The target is the Stage 0 sporulation protein A homolog from Clostridia.

Target sequence, which may be one domain of the protein: MKDPVILVAEDSKYMRTVIGMTIKGMGYNSLFFAADGFETIEKAILLKPDIITLDITIPKINGLDVIPEILEVSPSSIIIMVTAMHNQDIIKQAIKSGASDFIHKPFQKETLENVIRSHVQKISV

Starting nanobody (VHH), numbered sequentially along the chain: EVQLQESGGGLVQAGGSLRLSCAASGSTFSIEEYGWYRQAPGKQREVVAVINDNGETKYVDSVKGRFTISRDNAKNTVYLQMNSLKPEDTAVYYCNVNVFSPLLIQEWGKGTLVTVSS

Folding the sequences together gives this model.
Amino acid sequence: MKDPVILVAEDSKYMRTVIGMTIKGMGYNSLFFAADGFETIEKAILLKPDIITLDITIPKINGLDVIPEILEVSPSSIIIMVTAMHNQDIIKQAIKSGASDFIHKPFQKETLENVIRSHVQKISV
Amino acid sequence: EVQLQESGGGLVQAGGSLRLSCAASGSTFSIEEYGWYRQAPGKQREVVAVINDNGETKYVDSVKGRFTISRDNAKNTVYLQMNSLKPEDTAVYYCNVNVFSPLLIQEWGKGTLVTVSS
Repeated sequence: MKDPVILVAEDSKYMRTVIGMTIKGMGYNSLFFAADGFETIEKAILLKPDIITLDITIPKINGLDVIPEILEVSPSSIIIMVTAMHNQDIIKQAIKSGASDFIHKPFQKETLENVIRSHVQKISV
Repeated sequence: EVQLQESGGGLVQAGGSLRLSCAASGSTFSIEEYGWYRQAPGKQREVVAVINDNGETKYVDSVKGRFTISRDNAKNTVYLQMNSLKPEDTAVYYCNVNVFSPLLIQEWGKGTLVTVSS
């Protein structure tokens, strides 16, 4: 039974709640949290997460700058950006830096579930 | 609102042991994750160990085999057993929680000083 290590990197308590409850509702138990970009990198080192949900506007180190730092220490992590930004240049930059997917805010719970489930299936190489 | 209080810090000789405790009080409904962090003088705060609600633990490499994190859910308390202490372990140690109350909030303790003399 696959139980991926998931790090939720989000400074908004509301959004952490939505994402965290959704992941727990999917039956995943290896769940951890970070509230700023610096903590996100430290927990990437500590946890080597299979999946990271990452807010672009996370404080201290913004999410676009965090992506290459994460992949330096945890190159196998699947990074799913969660953002209210619709700027195509930002999206393109995130993908070029190594993000695997995007979820636009606001989102339905089912959208987040489907994206996470899709990437968990890929982990079974 | 959840408040955290660390205890168990102090001065210890290299090779010695300490046990840190951190008790959570207030309107605590479901603690998802405890963490121990440390900050040495003039350094950035760093994560030391975490334990989630499933009891899964992770440690930074520099403390593996020497430190053990554990939790007592009945007391809403997290512990850090620190063995084989080294001078480089000298820091202020902070506990941290991620807790549903009812939103997922993060709270930090005030810190407890650990000094390891050579």

Every structure and binding outcome here comes from prediction, and nothing has been measured.

The first design carries E33R in the nanobody's CDR1 and is predicted to impair binding severely. The original glutamate rests against the target's F32, hydrogen bonds to the backbone of target F33 and forms a salt bridge with target K43. With arginine, no reliable pose emerges, so there are no new contacts to interpret. A likely cause is that a long, positive side chain now faces the lysine that the glutamate paired with. The starting nanobody remains the parent sequence, the best design so far and the one on which the next mutation is made.

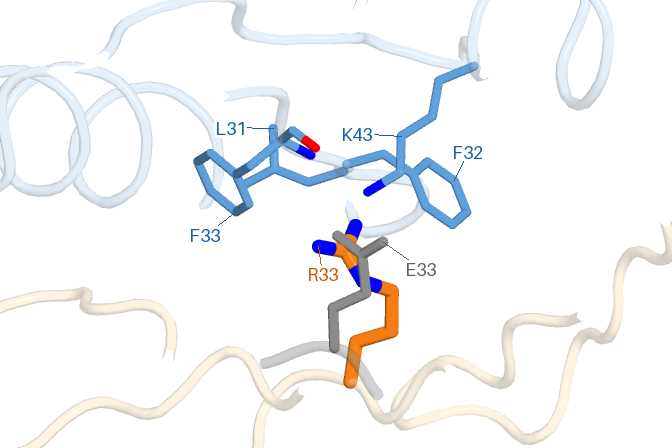
E33R is shown near target L31, F32, F33 and K43, with the old side chain in gray, the new one in orange and the target's residues in blue. In every panel, a dashed line is a polar contact in that particular model; the text goes by what most predictions agree on, which may be fewer bonds.

With L104I, in CDR3, predicted affinity rises. Leucine lies against the target's R16, T17 and F33 while its backbone hydrogen bonds to R16 and T17. Isoleucine preserves all of this and also reaches target M21, although the nanobody's E32 loses its packing against target K24. The two side chains are isomers, so the benefit probably comes from shape: isoleucine branches at the beta carbon, next to the backbone, which may suit this site on the target's helix. L104I becomes part of the parent sequence.

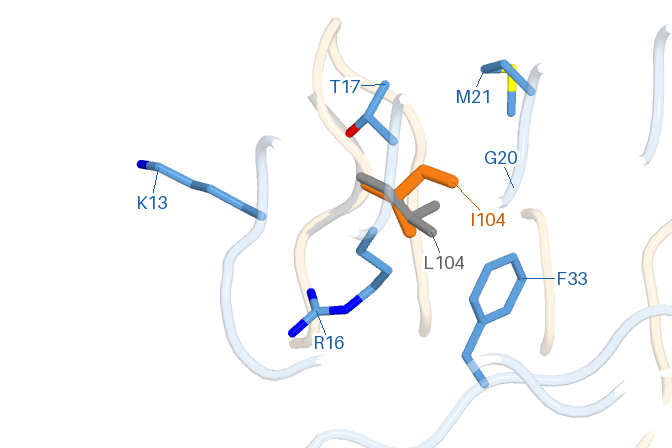
L104I is shown with target R16, T17, M21 and F33.

The next design, E32L in CDR1, outperforms the parent sequence in silico. The glutamate's contribution is a salt bridge with target K24, which leucine exchanges for packing against K24 and target F33. A lysine offers a stretch of hydrocarbon as well as a charge, and a salt bridge near solvent is often worth little because water competes for both partners. Covering that hydrocarbon and the nearby aromatic ring seems to be the better use of this position. E32L is carried forward alongside L104I.

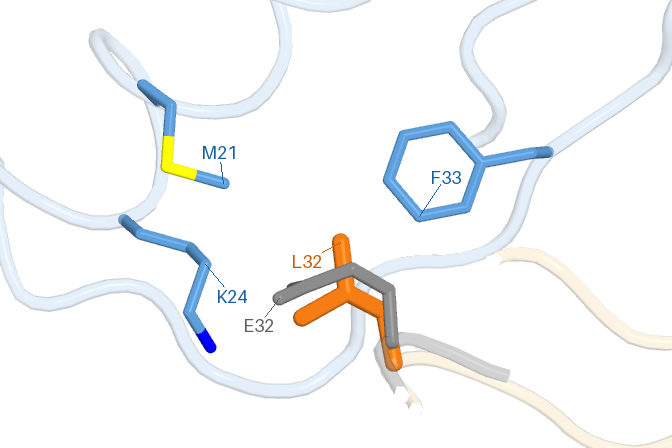
E32L is shown with target M21, K24 and F33.

Y59F, in CDR2, leaves predicted affinity about where it was. Tyrosine only grazes the target's L46, and phenylalanine does the same. The mutation removes a hydroxyl group that has no evident role at the interface, and the parent sequence keeps Y59.

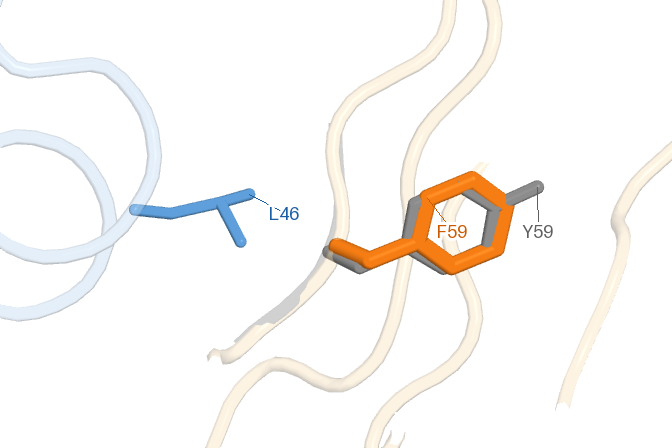
Y59F is shown with target L46.

The design with L32H is far inferior by the score. Where leucine packs against target K24 and F33, histidine keeps F33, leaves K24, and both touches target L31 and hydrogen bonds to its backbone. In CDR3, the nanobody's I104 loses target M21, while its I105 meets target K13. The new hydrogen bond evidently does not compensate, perhaps because a polar ring is a poor cover for this largely nonpolar spot. Leucine stays.

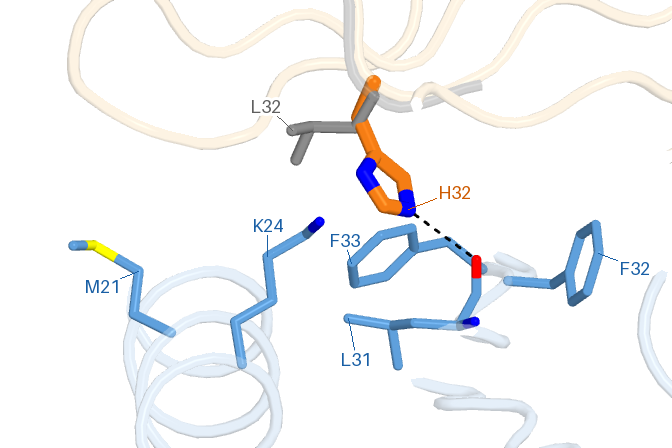
L32H is shown with target K24, L31 and F33.

Predicted affinity falls sharply with I104D. Isoleucine's packing against target R16, T17, M21 and F33 disappears, as do the backbone hydrogen bonds to R16 and T17, and aspartate touches only target K13. The neighbouring nanobody residue L103 also comes away from target K13 and T17, although the nanobody's N98 gains a hydrogen bond to target R16. Burying a carboxylate means stripping away its water, and the loop appears to shift rather than pay that cost. This shows how a side-chain mutation can undo backbone interactions too. I104 is retained.

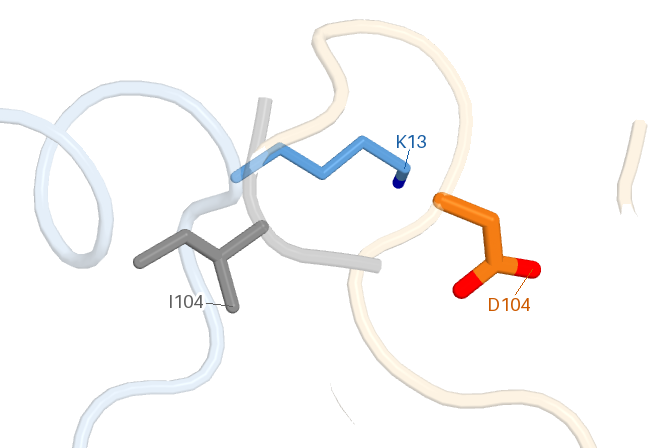
I104D is shown with target K13, with the old binder superimposed on the new pose.

E56V, in CDR2, is predicted to improve binding. Glutamate hydrogen bonds to the target's S30 and leans on its F32, whereas valine gives up the hydrogen bond and packs against both. A compact nonpolar group plausibly suits this strand and its adjoining loop better than a flexible, charged one.

The framework contacts change as well. The nanobody's R45 forms a salt bridge with target E42, and its E46 no longer sits close to that like charge. Nanobody V47 now packs against target K43, and nanobody Y37 packs against target E39 while losing its hydrogen bond to K43. Some of the gain may therefore come from a small adjustment of the whole pose. E56V joins L104I and E32L in the parent sequence.

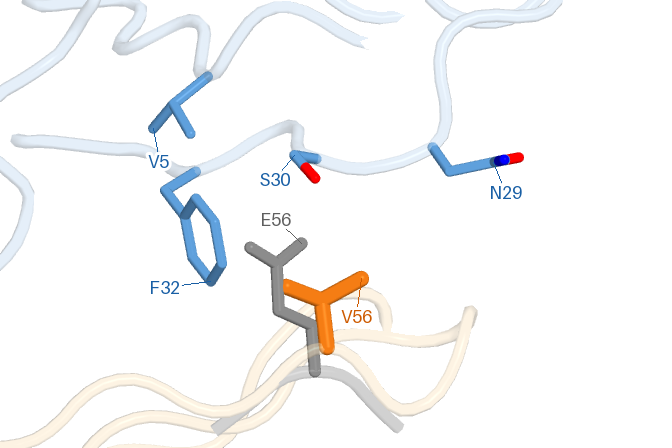
E56V is shown with target N29, S30 and F32.

The CDR3 mutation L103E is neither superior nor inferior by the score. Leucine touches target K13 and T17, and glutamate keeps only K13, without forming a salt bridge to it. Position 103 thus accepts a negative charge that its neighbour 104 does not, presumably because it is more open to solvent. The parent sequence keeps L103.

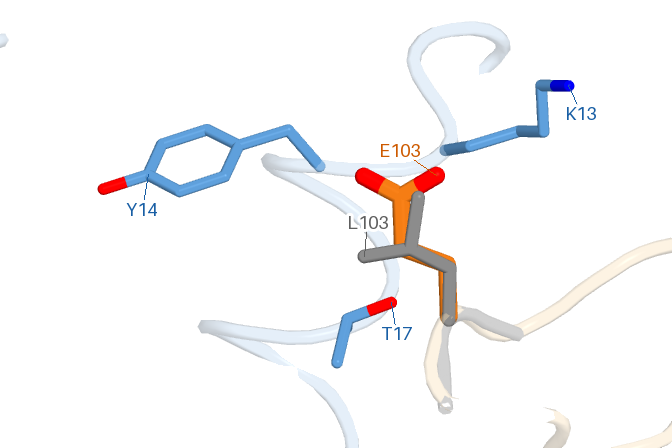
L103E is shown with target K13, Y14 and T17.

With E33I, the design underperforms in silico. Isoleucine packs against the target's F32 and F33, but it cannot reproduce the glutamate's salt bridge with target K43 or its hydrogen bond to the F33 backbone. Among other shifts, nanobody L32 loses target K24, and nanobody Y37 leaves target E39 to hydrogen bond with K43. Replacing glutamate with a hydrophobic residue helped at nanobody positions 32 and 56, but this carboxylate has both a charged partner and a backbone partner, which probably makes it harder to replace. E33 stays.

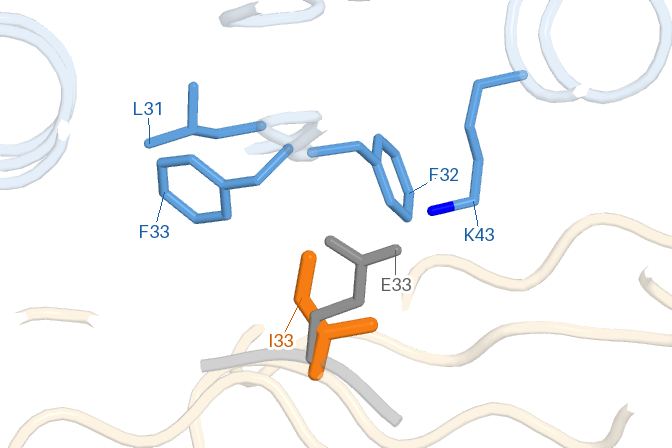
E33I is shown with target F32, F33 and K43.

Predicted affinity holds steady with K58M, in CDR2. Lysine and methionine both lie against the target's L46 and L47. This suggests that the lysine contributes through its hydrocarbon chain, which methionine mimics, and that its charge matters little. With nothing gained, the mutation is not adopted.

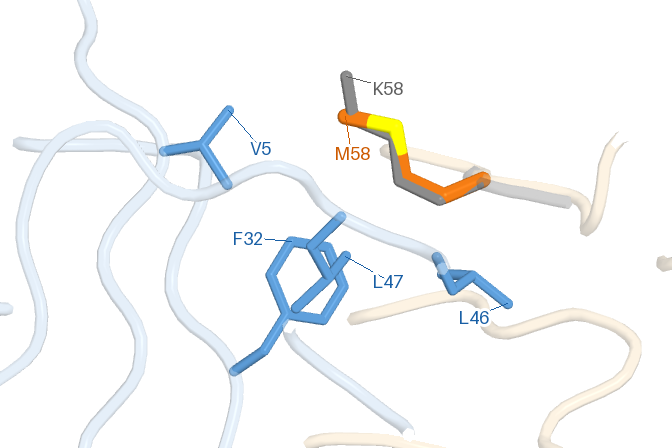
K58M is shown with target F32, L46 and L47.

N96K, at the base of CDR3, performs on a par with the parent sequence in silico. Asparagine hardly reaches target E39, while lysine forms a salt bridge with it but also comes close to the positive target K43. The nanobody's Q106 loses its hydrogen bond to E39 and rests against target R16 instead, and nanobody Y37 and V47 lose their packing on E39 and K43, respectively. The salt bridge seems to be offset by repulsion and displaced contacts, so N96 remains.

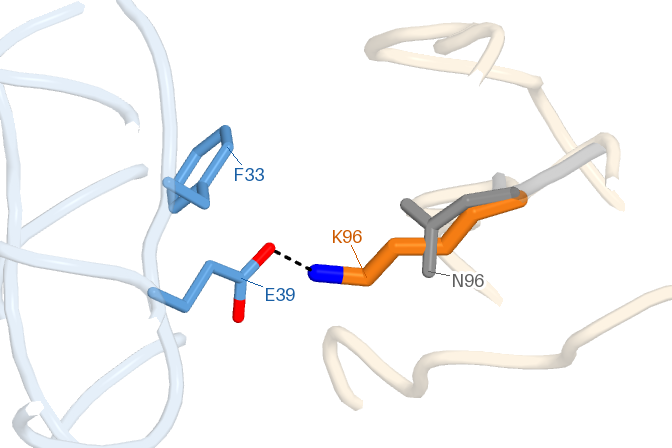
N96K is shown with target F33 and E39.

I104V is predicted to have little effect on binding. Valine keeps the backbone hydrogen bonds to target R16 and T17 and the packing against R16, T17 and F33, losing only target M21. This refines the reading of L104I, since reaching M21 is apparently not essential. What isoleucine and valine share, and leucine lacks, is a branch at the beta carbon, which may fit the site or steady the loop's backbone. The parent sequence keeps isoleucine.

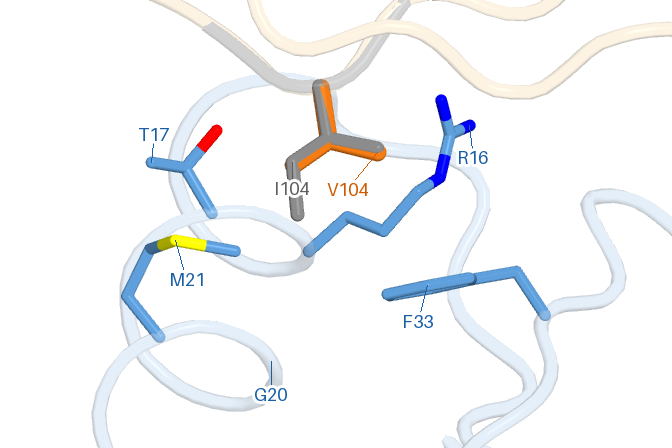
I104V is shown with target R16, T17, M21 and F33.

The design carrying V56T is inferior to the parent sequence by the score. Threonine has nearly the shape of valine, with a hydroxyl in place of a methyl, and it stays on target F32 but loses target S30. Several framework changes seen with E56V also reverse: the salt bridge from nanobody R45 to target E42 breaks, nanobody E46 again approaches E42, and nanobody V47 leaves target K43. Nanobody L32 loses target K24 too. With both glutamate and threonine behind valine, position 56 appears to prefer a nonpolar side chain, and V56 stays.

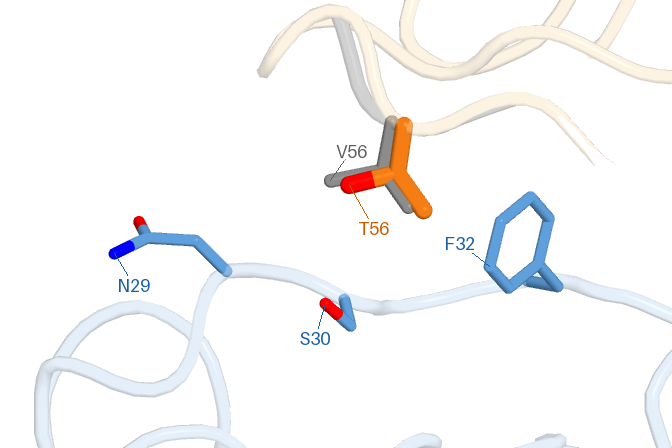
V56T is shown with target N29, S30 and F32.

K58Y brings no clear change in predicted affinity. Tyrosine keeps the lysine's contacts with target L46 and L47 and extends to target F32. Meanwhile, nanobody V56 loses target S30, and nanobody R45 gives up its salt bridge with target E42 and comes near the like-charged target K60. The extra packing may be cancelled by these shifts, and they also suggest that the R45 salt bridge is not decisive by itself. K58 is kept.

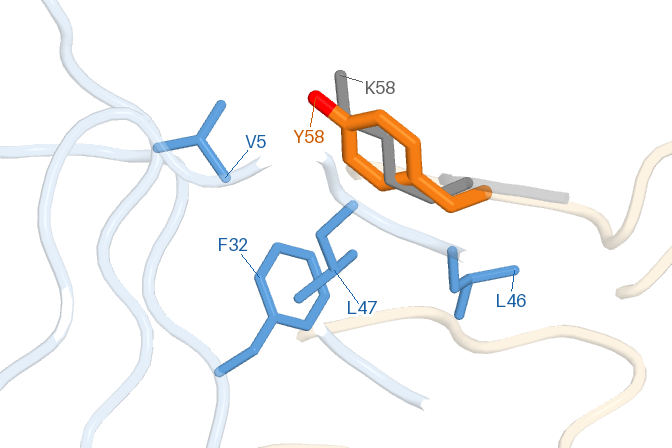
K58Y is shown with target F32, L46 and L47.

P102T, in CDR3, is about level with the parent sequence by the score. Proline and threonine each just brush the target's T17, and elsewhere nanobody Y37 gains a hydrogen bond to target K43. The loop does not seem to depend on proline's rigidity here, but threonine offers no advantage and is not carried forward.

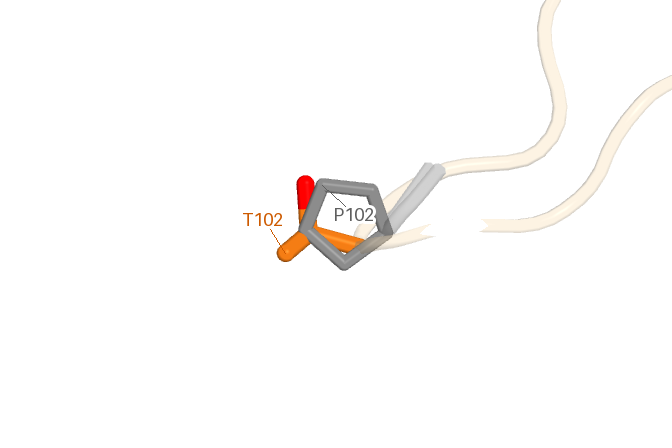
P102T is shown with no target residue close enough to be drawn.

Predicted affinity falls with L32S. Leucine spans target K24 and F33, while serine scarcely touches F33 and misses K24 altogether. Nanobody Y37 also loses its packing against target E39. Serine is probably too short and too polar to cover the surface that leucine does, so the parent sequence is unchanged.

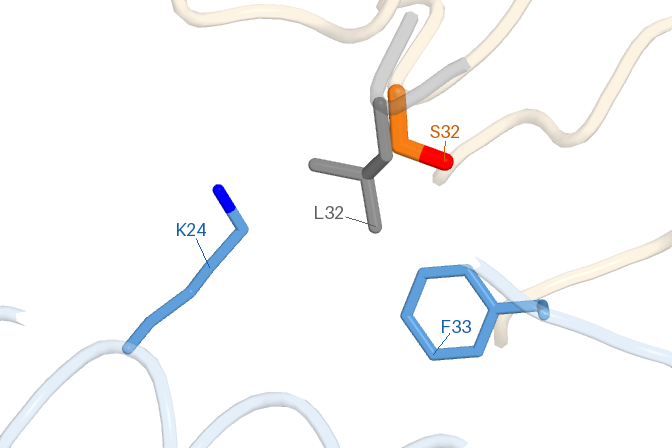
L32S is shown with target K24 and F33.

E33M is predicted to impair binding. Methionine is close to glutamate in length and packs against the target's F32 and F33, but the salt bridge with target K43 and the hydrogen bond to the F33 backbone are gone. The nanobody's R45 also loses its salt bridge with target E42. Since branched isoleucine and flexible methionine both fall short, the missing carboxylate is a likelier explanation than shape. E33 is retained.

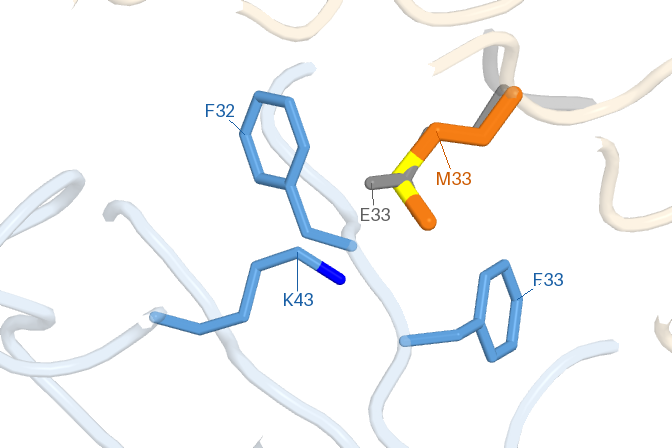
E33M is shown with target F32, F33 and K43.

The design with L32F matches the parent sequence in silico. Phenylalanine maintains leucine's packing against target K24 and F33 and adds target M21, but the nanobody's F100 loses M21 at the same time, so one contact may simply replace another. That phenylalanine is tolerated suggests histidine's difficulty here lies in its polarity more than in having a ring. Leucine stays.

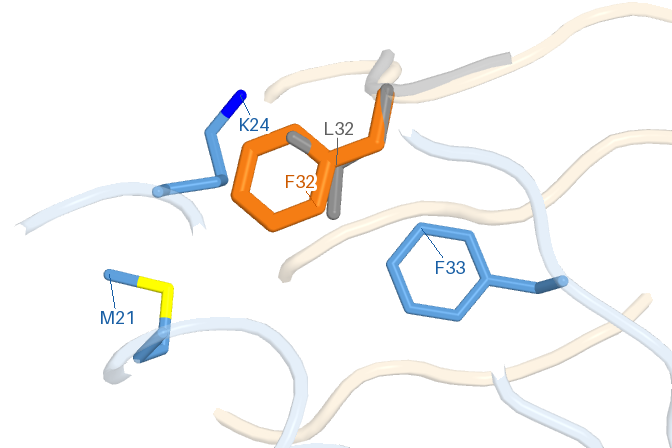
L32F is shown with target M21, K24 and F33.

The best design overall combines E32L, E56V and L104I. It is far superior to the starting nanobody by the score, and its interface is predicted with confidence.

Final sequence: EVQLQESGGGLVQAGGSLRLSCAASGSTFSILEYGWYRQAPGKQREVVAVINDNGVTKYVDSVKGRFTISRDNAKNTVYLQMNSLKPEDTAVYYCNVNVFSPLIIQEWGKGTLVTVSS

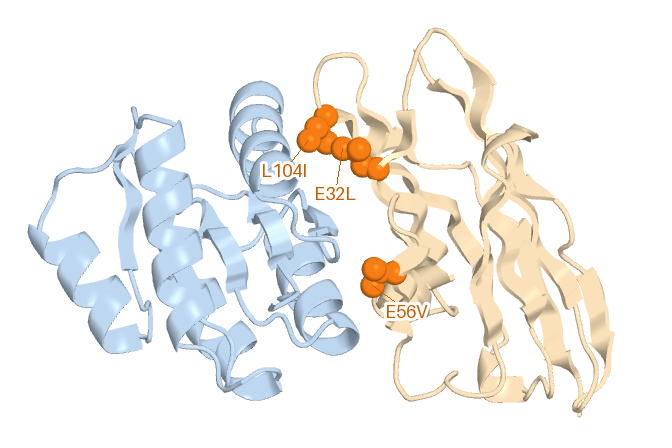
The whole final complex is shown with the target in pale blue, the nanobody in pale orange and the side chains that differ from the start as orange spheres.

On this target, the predictions favor nonpolar packing around the aromatic pair F32 and F33, together with a well-placed negative charge. Nanobody position 104 does best with a beta-branched hydrophobic residue, isoleucine or valine, that sits against target R16, T17 and F33 with its backbone hydrogen bonds intact. Position 32 favors a sizeable hydrophobic residue, leucine or phenylalanine, across target K24 and F33, and position 56 favors valine against target S30 and F32. Position 33 favors glutamate, which engages both target K43 and the backbone of target F33.

The modelled interface also draws on nanobody Y37 and Q106 at target E39, nanobody V47 and V50 at target L46, nanobody N52 and N54 at target N29, nanobody D53 at target K24, and nanobody F100 at target T17 and M21, though none of these nanobody residues was mutated. Nanobody positions 58, 59, 96, 102 and 103 accept the mutations tried without a predicted gain. The predictions argue most strongly against arginine at nanobody position 33, aspartate at 104 and histidine at 32. They also disfavor serine or glutamate at 32, threonine or glutamate at 56, and trading the carboxylate at 33 for hydrophobic packing.